The target was a Cro/C1-type HTH DNA-binding domain-containing protein from Belliella, possibly just one domain of it.

Target sequence: MTTKLGEFFKKHSINKSEVARKIGVNKQRLTQLSTNENSQLKASELYLIALATGTNPCELLEYLFDGTELPEKILNDK

Starting minibinder: HLSKKEREKRRIAELLALLDDFQDSIIDLYHEVKKFMKGELSASKVRRSIKKIAKKAKILRRKVASHSKIAQIFNFWFRIFKLVVALFKENN

Folding the sequences together gives this model.
């Protein structure tokens, strides 16, 4: 199973190990965020991922955000 | 005595912590609204939570104004906050 963040990493050929090293998190955290739809991406993590990948935070948010409705995946925590 | 770069790094870390707290508060508010819609939580509780978050938002907006990338993330979560408030109002 691949989350929107996981799709972003694949689409842009982003090395998760390198991003984890750059932002100071465990690689397993990025794997969780990439594969578990119930995982919650923190605003701080989004900022750091955007910097580490050279991506504009708005562009990353727009990719992760699914249209005009509430982002159910971000808000729907089981 | 901290360097200019080190002071900026500490400031960014502070702002990111405040963003995470703001995000967490909005997620909690969404769950409160869902409970309210099920009849499991009072409208008064939700209104108090909305007031607390709005107060945080006013303070945080001023703090992030000079950091454009952080402000963009704040603006996203503030929009989500407004959508959650609108959901509450439609069901109250």
């Amino acid at each position: 199973m691949t989350t929107k963040l996981g799709e972003f990493f694949k689409k842009h050929s982003i090395n998760k190990s390198e991003v984890a090293r750059k932002i100071g998190v465990n690689k397993q955290r990025l794997t969780q965020l990439s594969t578990n739809e119930n995982s919650q991406l923190k605003a701080s993590e989004l900022y750091l991922i955007a910097l580490a990948t050279g991506t504009n935070p708005c562009e990353l948010l727009e990719y992760l955000f699914d249209g005009t409705e509430l982002p159910e995946k971000i808000l729907n925590d089981k | 005595h901290l360097s200019k770069k080190e002071r900026e790094k500490r400031r960014i870390a502070e702002l990111l912590a405040l963003l995470d707290d703001f995000q967490d508060s909005i997620i909690d508010l969404y769950h409160e609204v869902k409970k309210f819609m099920k009849g499991e939580l009072s409208a008064s509780k939700v209104r108090r939570s909305i007031k607390k978050i709005a107060k945080k938002a006013k303070i945080l907006r001023r703090k992030v104004a000079s950091h454009s990338k952080i402000a963009q993330i704040f603006n996203f979560w503030f929009r989500i906050f407004k959508l959650v408030v609108a959901l509450f109002k439609e069901n109250n």

None of these binders was made or assayed, so every structure and outcome here is a computed prediction.

We began with I73V, in the binder's third helix, where isoleucine lay against target L46, Y47 and P57. The variant ranked higher and became the parent sequence. Valine kept Y47 and reached target A43, while binder L16 and Q72 gained contacts, although a salt bridge to target K42 was lost. Removing one carbon may have let the helices settle more comfortably.

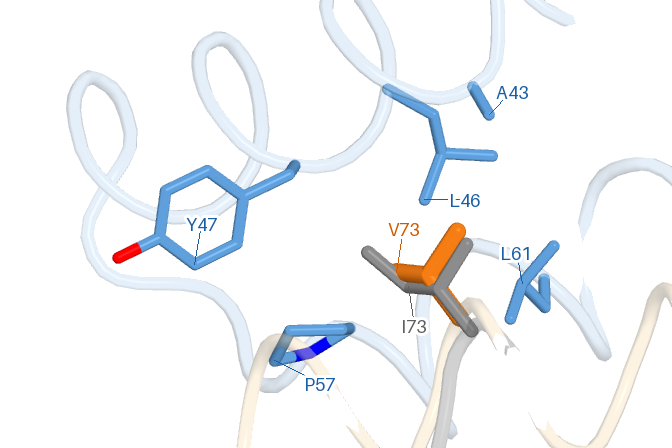
I73V beside target A43, Y47 and P57, with the old side chain gray, the new one orange and the target blue. These views use one predicted model apiece and draw its polar contacts as dashes; the text follows the consensus of the predictions, so the two can differ.

Next came Y30H in the first helix, where tyrosine touched target L70 and L75. The ranking held level, and the parent sequence stayed. Histidine left L70, met target P71 and E72, and hydrogen-bonded to target D77, apparently an even trade.

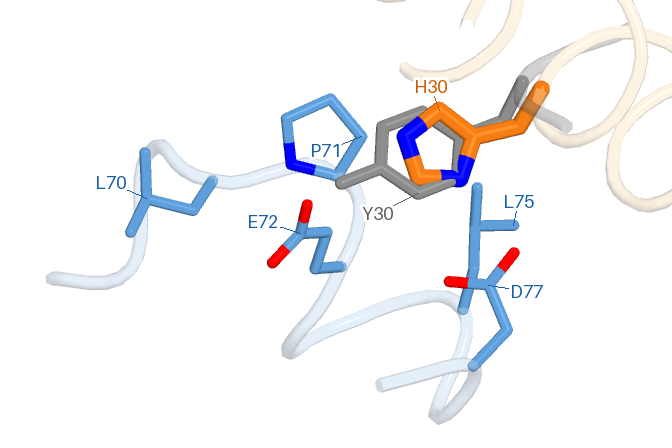
Y30H among target L70, P71, L75 and D77.

In M37E+Q72M+L83H, binder M37 had no consistent partner, Q72 touched target P57 and C58 and hydrogen-bonded to the C58 backbone, and L83 rested on target L70. This ranked about the same and was set aside. Glutamate stayed clear of the target, methionine exchanged the hydrogen bond for contact with target N56, and histidine shifted to target E69. Gains and losses may have cancelled.

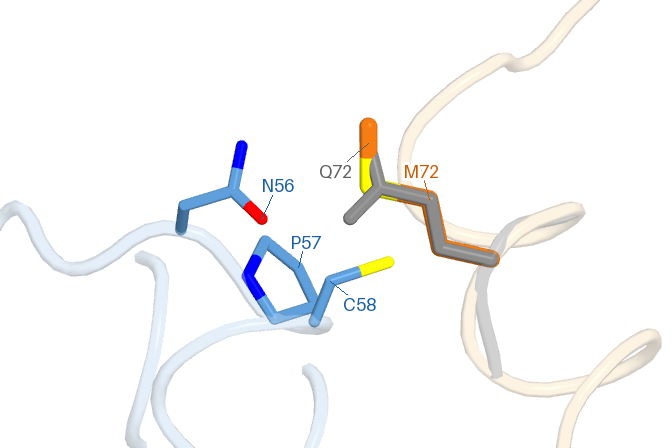
Q72M beside target N56, P57 and C58.

Q72M+R79K+L83H combined two of those mutations with a change to binder R79, which hydrogen-bonded to the backbone of target G67. Again the ranking hardly moved, so nothing was kept. Methionine sat as before, but lysine found no lasting partner and histidine only grazed target E69, which could have masked a benefit.

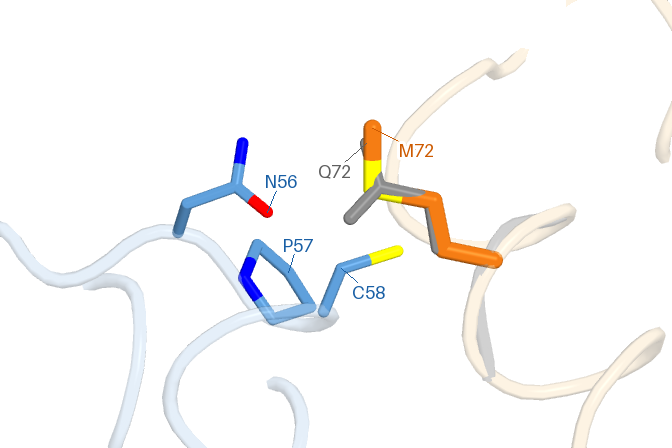
Q72M with target N56, P57 and C58.

Q72R replaced only the glutamine facing target P57 and C58. It ranked far lower. Arginine retained C58 without the hydrogen bond, and binder I27 and V73 each lost a contact. Target P57 and C58 open a helix, and such a spot generally disfavors positive charge, which offers one possible explanation.

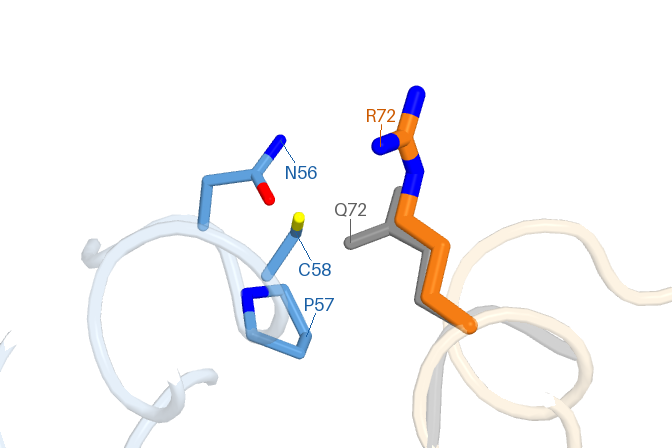
Q72R near target P57 and C58.

Then we had I26V+Q72M+W77M. Binder I26 had no regular contact, Q72 held the backbone of target C58, and W77 leaned on target I74. The combination ranked higher, and all three mutations were carried forward. Valine brushed target L75, M72 covered target N56, P57 and C58, and M77 bridged target A43 and I74. Binder Q23 and I80 also reached I74, with Q23 hydrogen-bonding to its backbone. The target's tail seemed to fit more closely, though this variant could not apportion the credit.

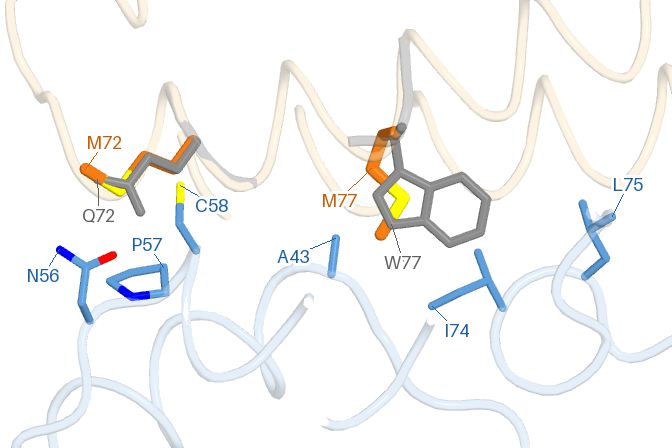
Q72M and W77M with target A43, N56, P57, C58 and I74.

L16E changed a first-helix leucine nestled against target S44, Y47 and L48. The ranking fell sharply, and no reliable binding pose emerged. Pressing a carboxylate against this largely nonpolar patch probably cost too much in lost hydration.

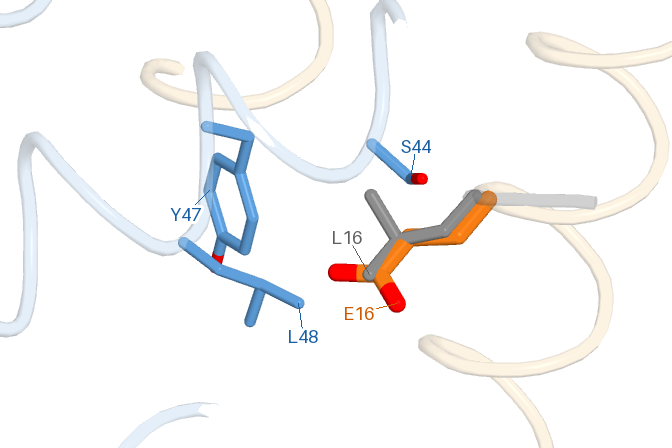
L16E laid onto the parent's pose, by target S44, Y47 and L48.

L16F+I27M+Y30I altered that same leucine along with binder I27, which touched target L75, and Y30, which touched target L70 and L75. This too ranked far lower, with no trustworthy pose. All three replacements were hydrophobic, so shape presumably mattered, but no single mutation could be blamed.

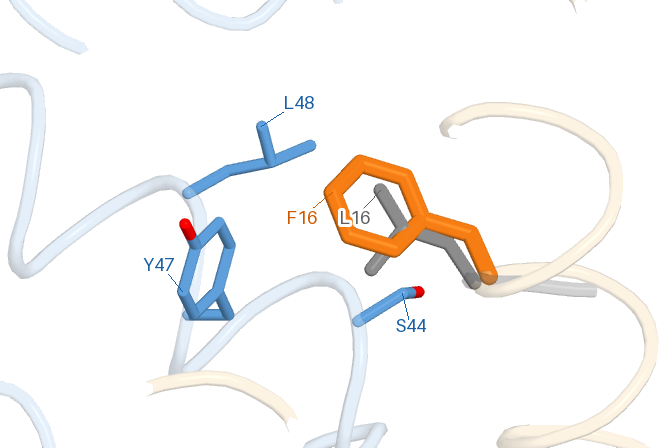
L16F beside target S44, Y47 and L48.

With F76M we came to a third-helix ring seated among target L61, F65 and I74. The variant ranked much lower. Methionine kept only L61, the binder shifted, and its Q23 moved from target I74 to L64 and F65. A flexible chain probably could not fill this hydrophobic hollow as the broad ring had.

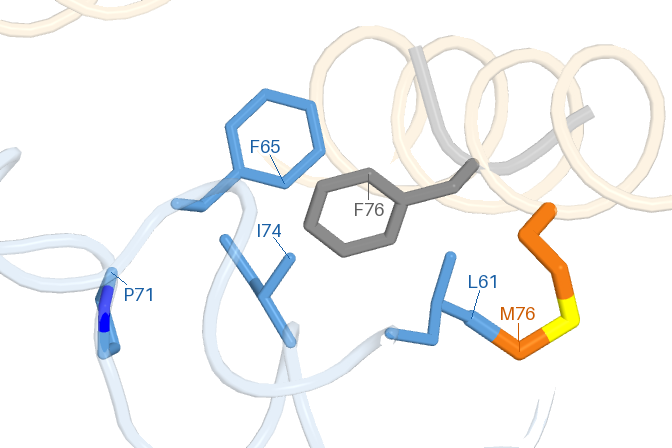
F76M among target L61, F65 and I74.

M77W restored the original tryptophan in place of the methionine spanning target A43 and I74. It ranked lower. Tryptophan touched only I74, and binder Q23 and I80 lost their hold on that residue, despite new contacts elsewhere. This isolated a benefit of methionine, which likely left its neighbors room to close around I74.

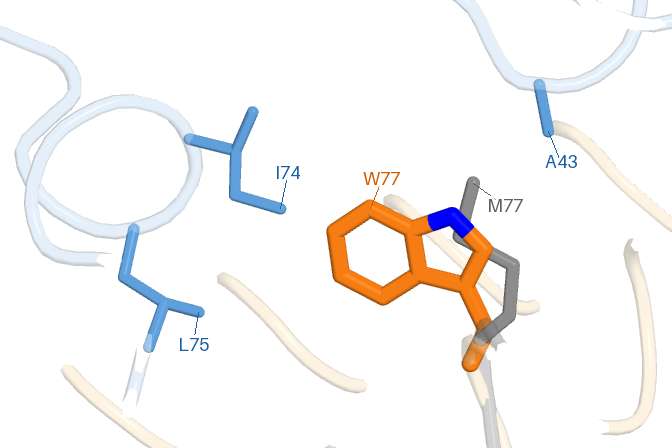
M77W near target A43, I74 and L75.

L83H then appeared by itself, replacing the leucine against target L70. It ranked higher and joined the parent sequence. Histidine touched both target E69 and L70, and binder I27 picked up target D77. A polar ring plausibly suited this partly acidic edge. In the earlier combinations histidine had missed L70, so its value seemed to depend on its surroundings.

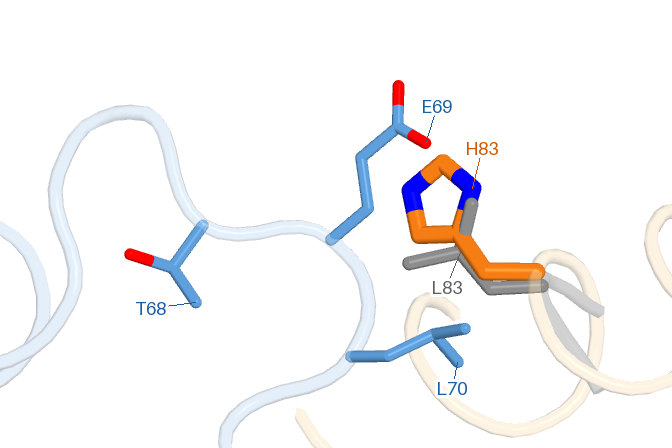
L83H along target T68, E69 and L70.

M72Q+M77W+H83L returned three positions to their starting residues. Binder M72 had covered target N56 through C58, M77 target A43 and I74, and H83 target E69 and L70. The result ranked far below the parent sequence. Glutamine held only C58, with its hydrogen bond restored, tryptophan held only I74, and leucine kept both partners. Binder Q23 again let go of target I74, echoing M77W alone, so a looser grip on the tail probably contributed.

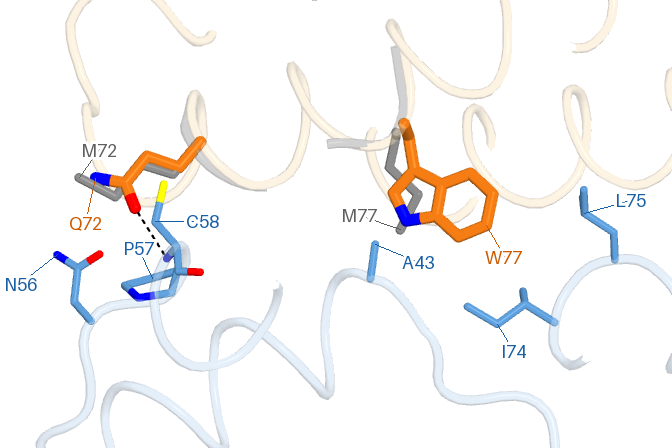
M72Q and M77W with target A43, N56, P57, C58 and I74.

L16F+D20N+I80V involved both contacting helices. Binder L16 lay on target S44, Y47 and L48, and I80 on target P71, I74 and L75. Binder D20 hydrogen-bonded to target S44 and to the backbone of A43 and S44. The variant ranked far lower and could not be placed with confidence. Aspartate is well suited to capping the start of a helix, as it appeared to do here, and neutral asparagine might do so less well. But L16F had also featured in an earlier steep drop, leaving the cause open.

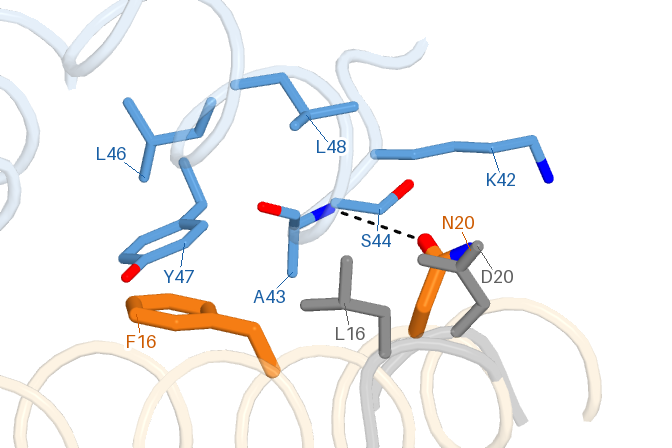
D20N and L16F near target A43, S44, Y47 and L48.

H31K replaced a first-helix histidine touching target D77. The ranking was essentially unchanged, and histidine stayed. Lysine formed a salt bridge with D77, but an exposed ion pair on the target's tail may add little when water competes for both charges.

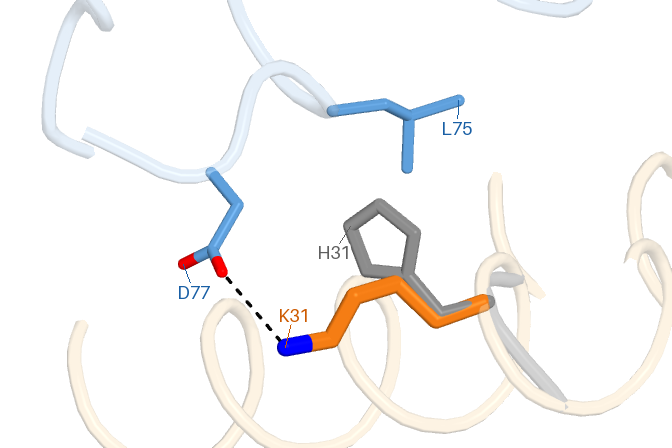
H31K beside target L75 and D77.

In I27L+H31R+F76N, binder I27 had touched target L75 and D77, H31 target D77, and F76 target L61, F65 and I74. It ranked much lower, without a dependable pose. Given the result for F76M, a small polar asparagine in that hollow was the leading suspect, though it was not tried alone.

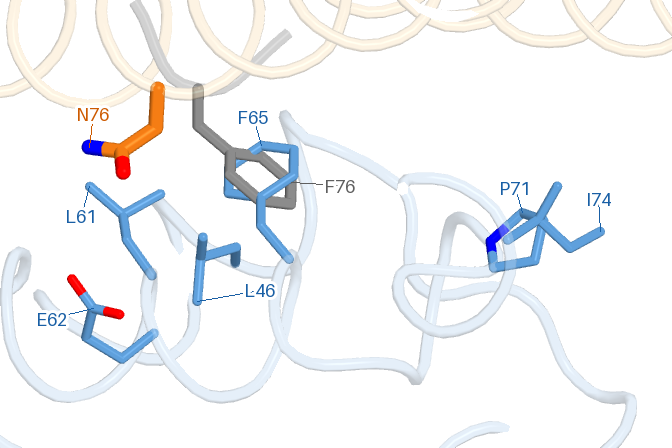
F76N among target L61, F65 and I74.

M72E put an acid in place of the methionine across target N56, P57 and C58. It ranked level with the parent sequence, which was retained. Glutamate gave up N56 but hydrogen-bonded to the C58 backbone, as glutamine had. Its tolerance here fitted the idea that arginine's positive charge, or perhaps its length, had been the difficulty.

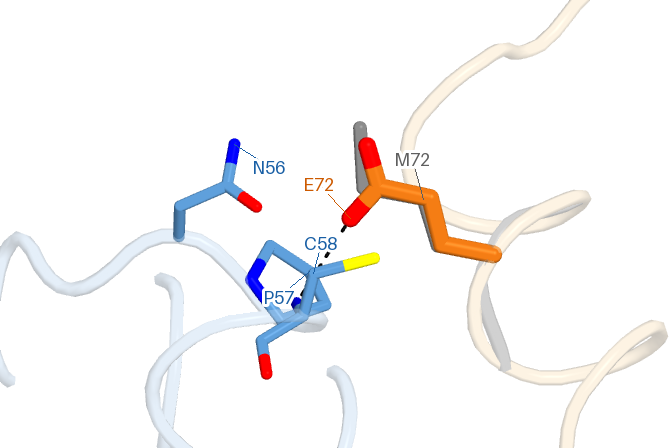
M72E beside target N56, P57 and C58.

D20E+I27L+V84M changed the binder aspartate bonded to target A43 and S44, the isoleucine on target L75 and D77, and a valine that just skimmed target L70. It ranked far lower, and the prediction settled on no convincing pose. The longer glutamate may have overshot the backbone it needed to meet, although the other mutations could also have been responsible.

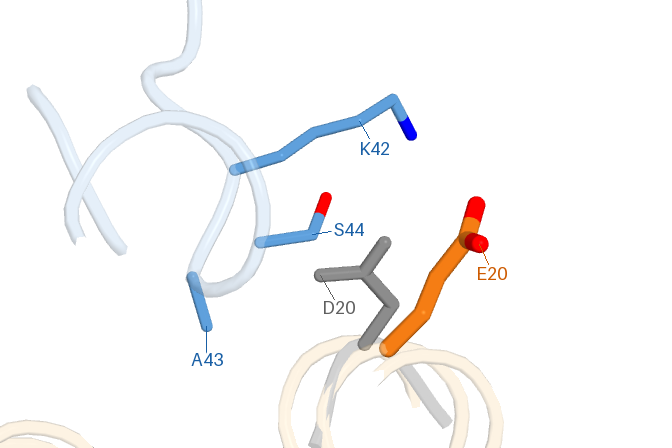
D20E laid onto the parent's pose, by target K42, A43 and S44.

The best design overall therefore carried I26V+Q72M+I73V+W77M+L83H. It ranked far higher than the start, with a confidently predicted interface.

Final sequence: HLSKKEREKRRIAELLALLDDFQDSVIDLYHEVKKFMKGELSASKVRRSIKKIAKKAKILRRKVASHSKIAMVFNFMFRIFKHVVALFKENN

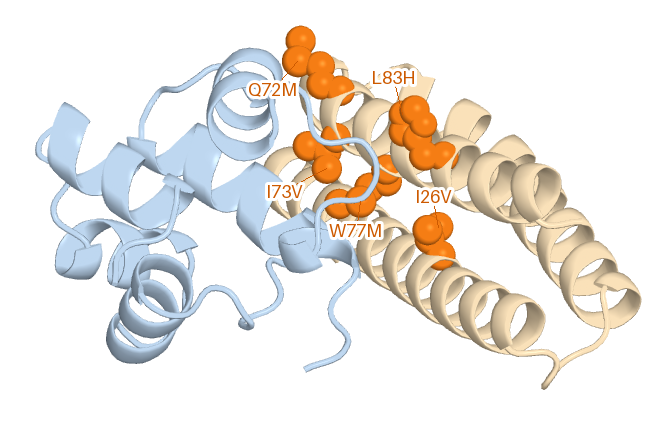
The final complex, with the target pale blue, the binder pale orange and side chains differing from the start as orange spheres.

So what did this target want? The predictions favored a closely fitted hydrophobic core, with binder L16 on target Y47 and L48, and the F76 ring among target L61, F65 and I74. Beside these, they preferred smaller side chains than the originals, V73 and flexible M77, with I80 helping to enclose target I74. Binder D20 and Q23 supplied hydrogen bonds to the target backbone. Every variant changing D20 or I27 ranked far lower, but always alongside other mutations, so the case for keeping them was only suggestive.

The edges were more forgiving. The predictions favored histidine at binder position 83, accepted methionine or glutamate at 72, and gave no reward for added polar contacts from 30 or 31 to target D77. They argued against an acid at 16, arginine at 72, bulky tryptophan at 77 and giving up the aromatic ring at 76.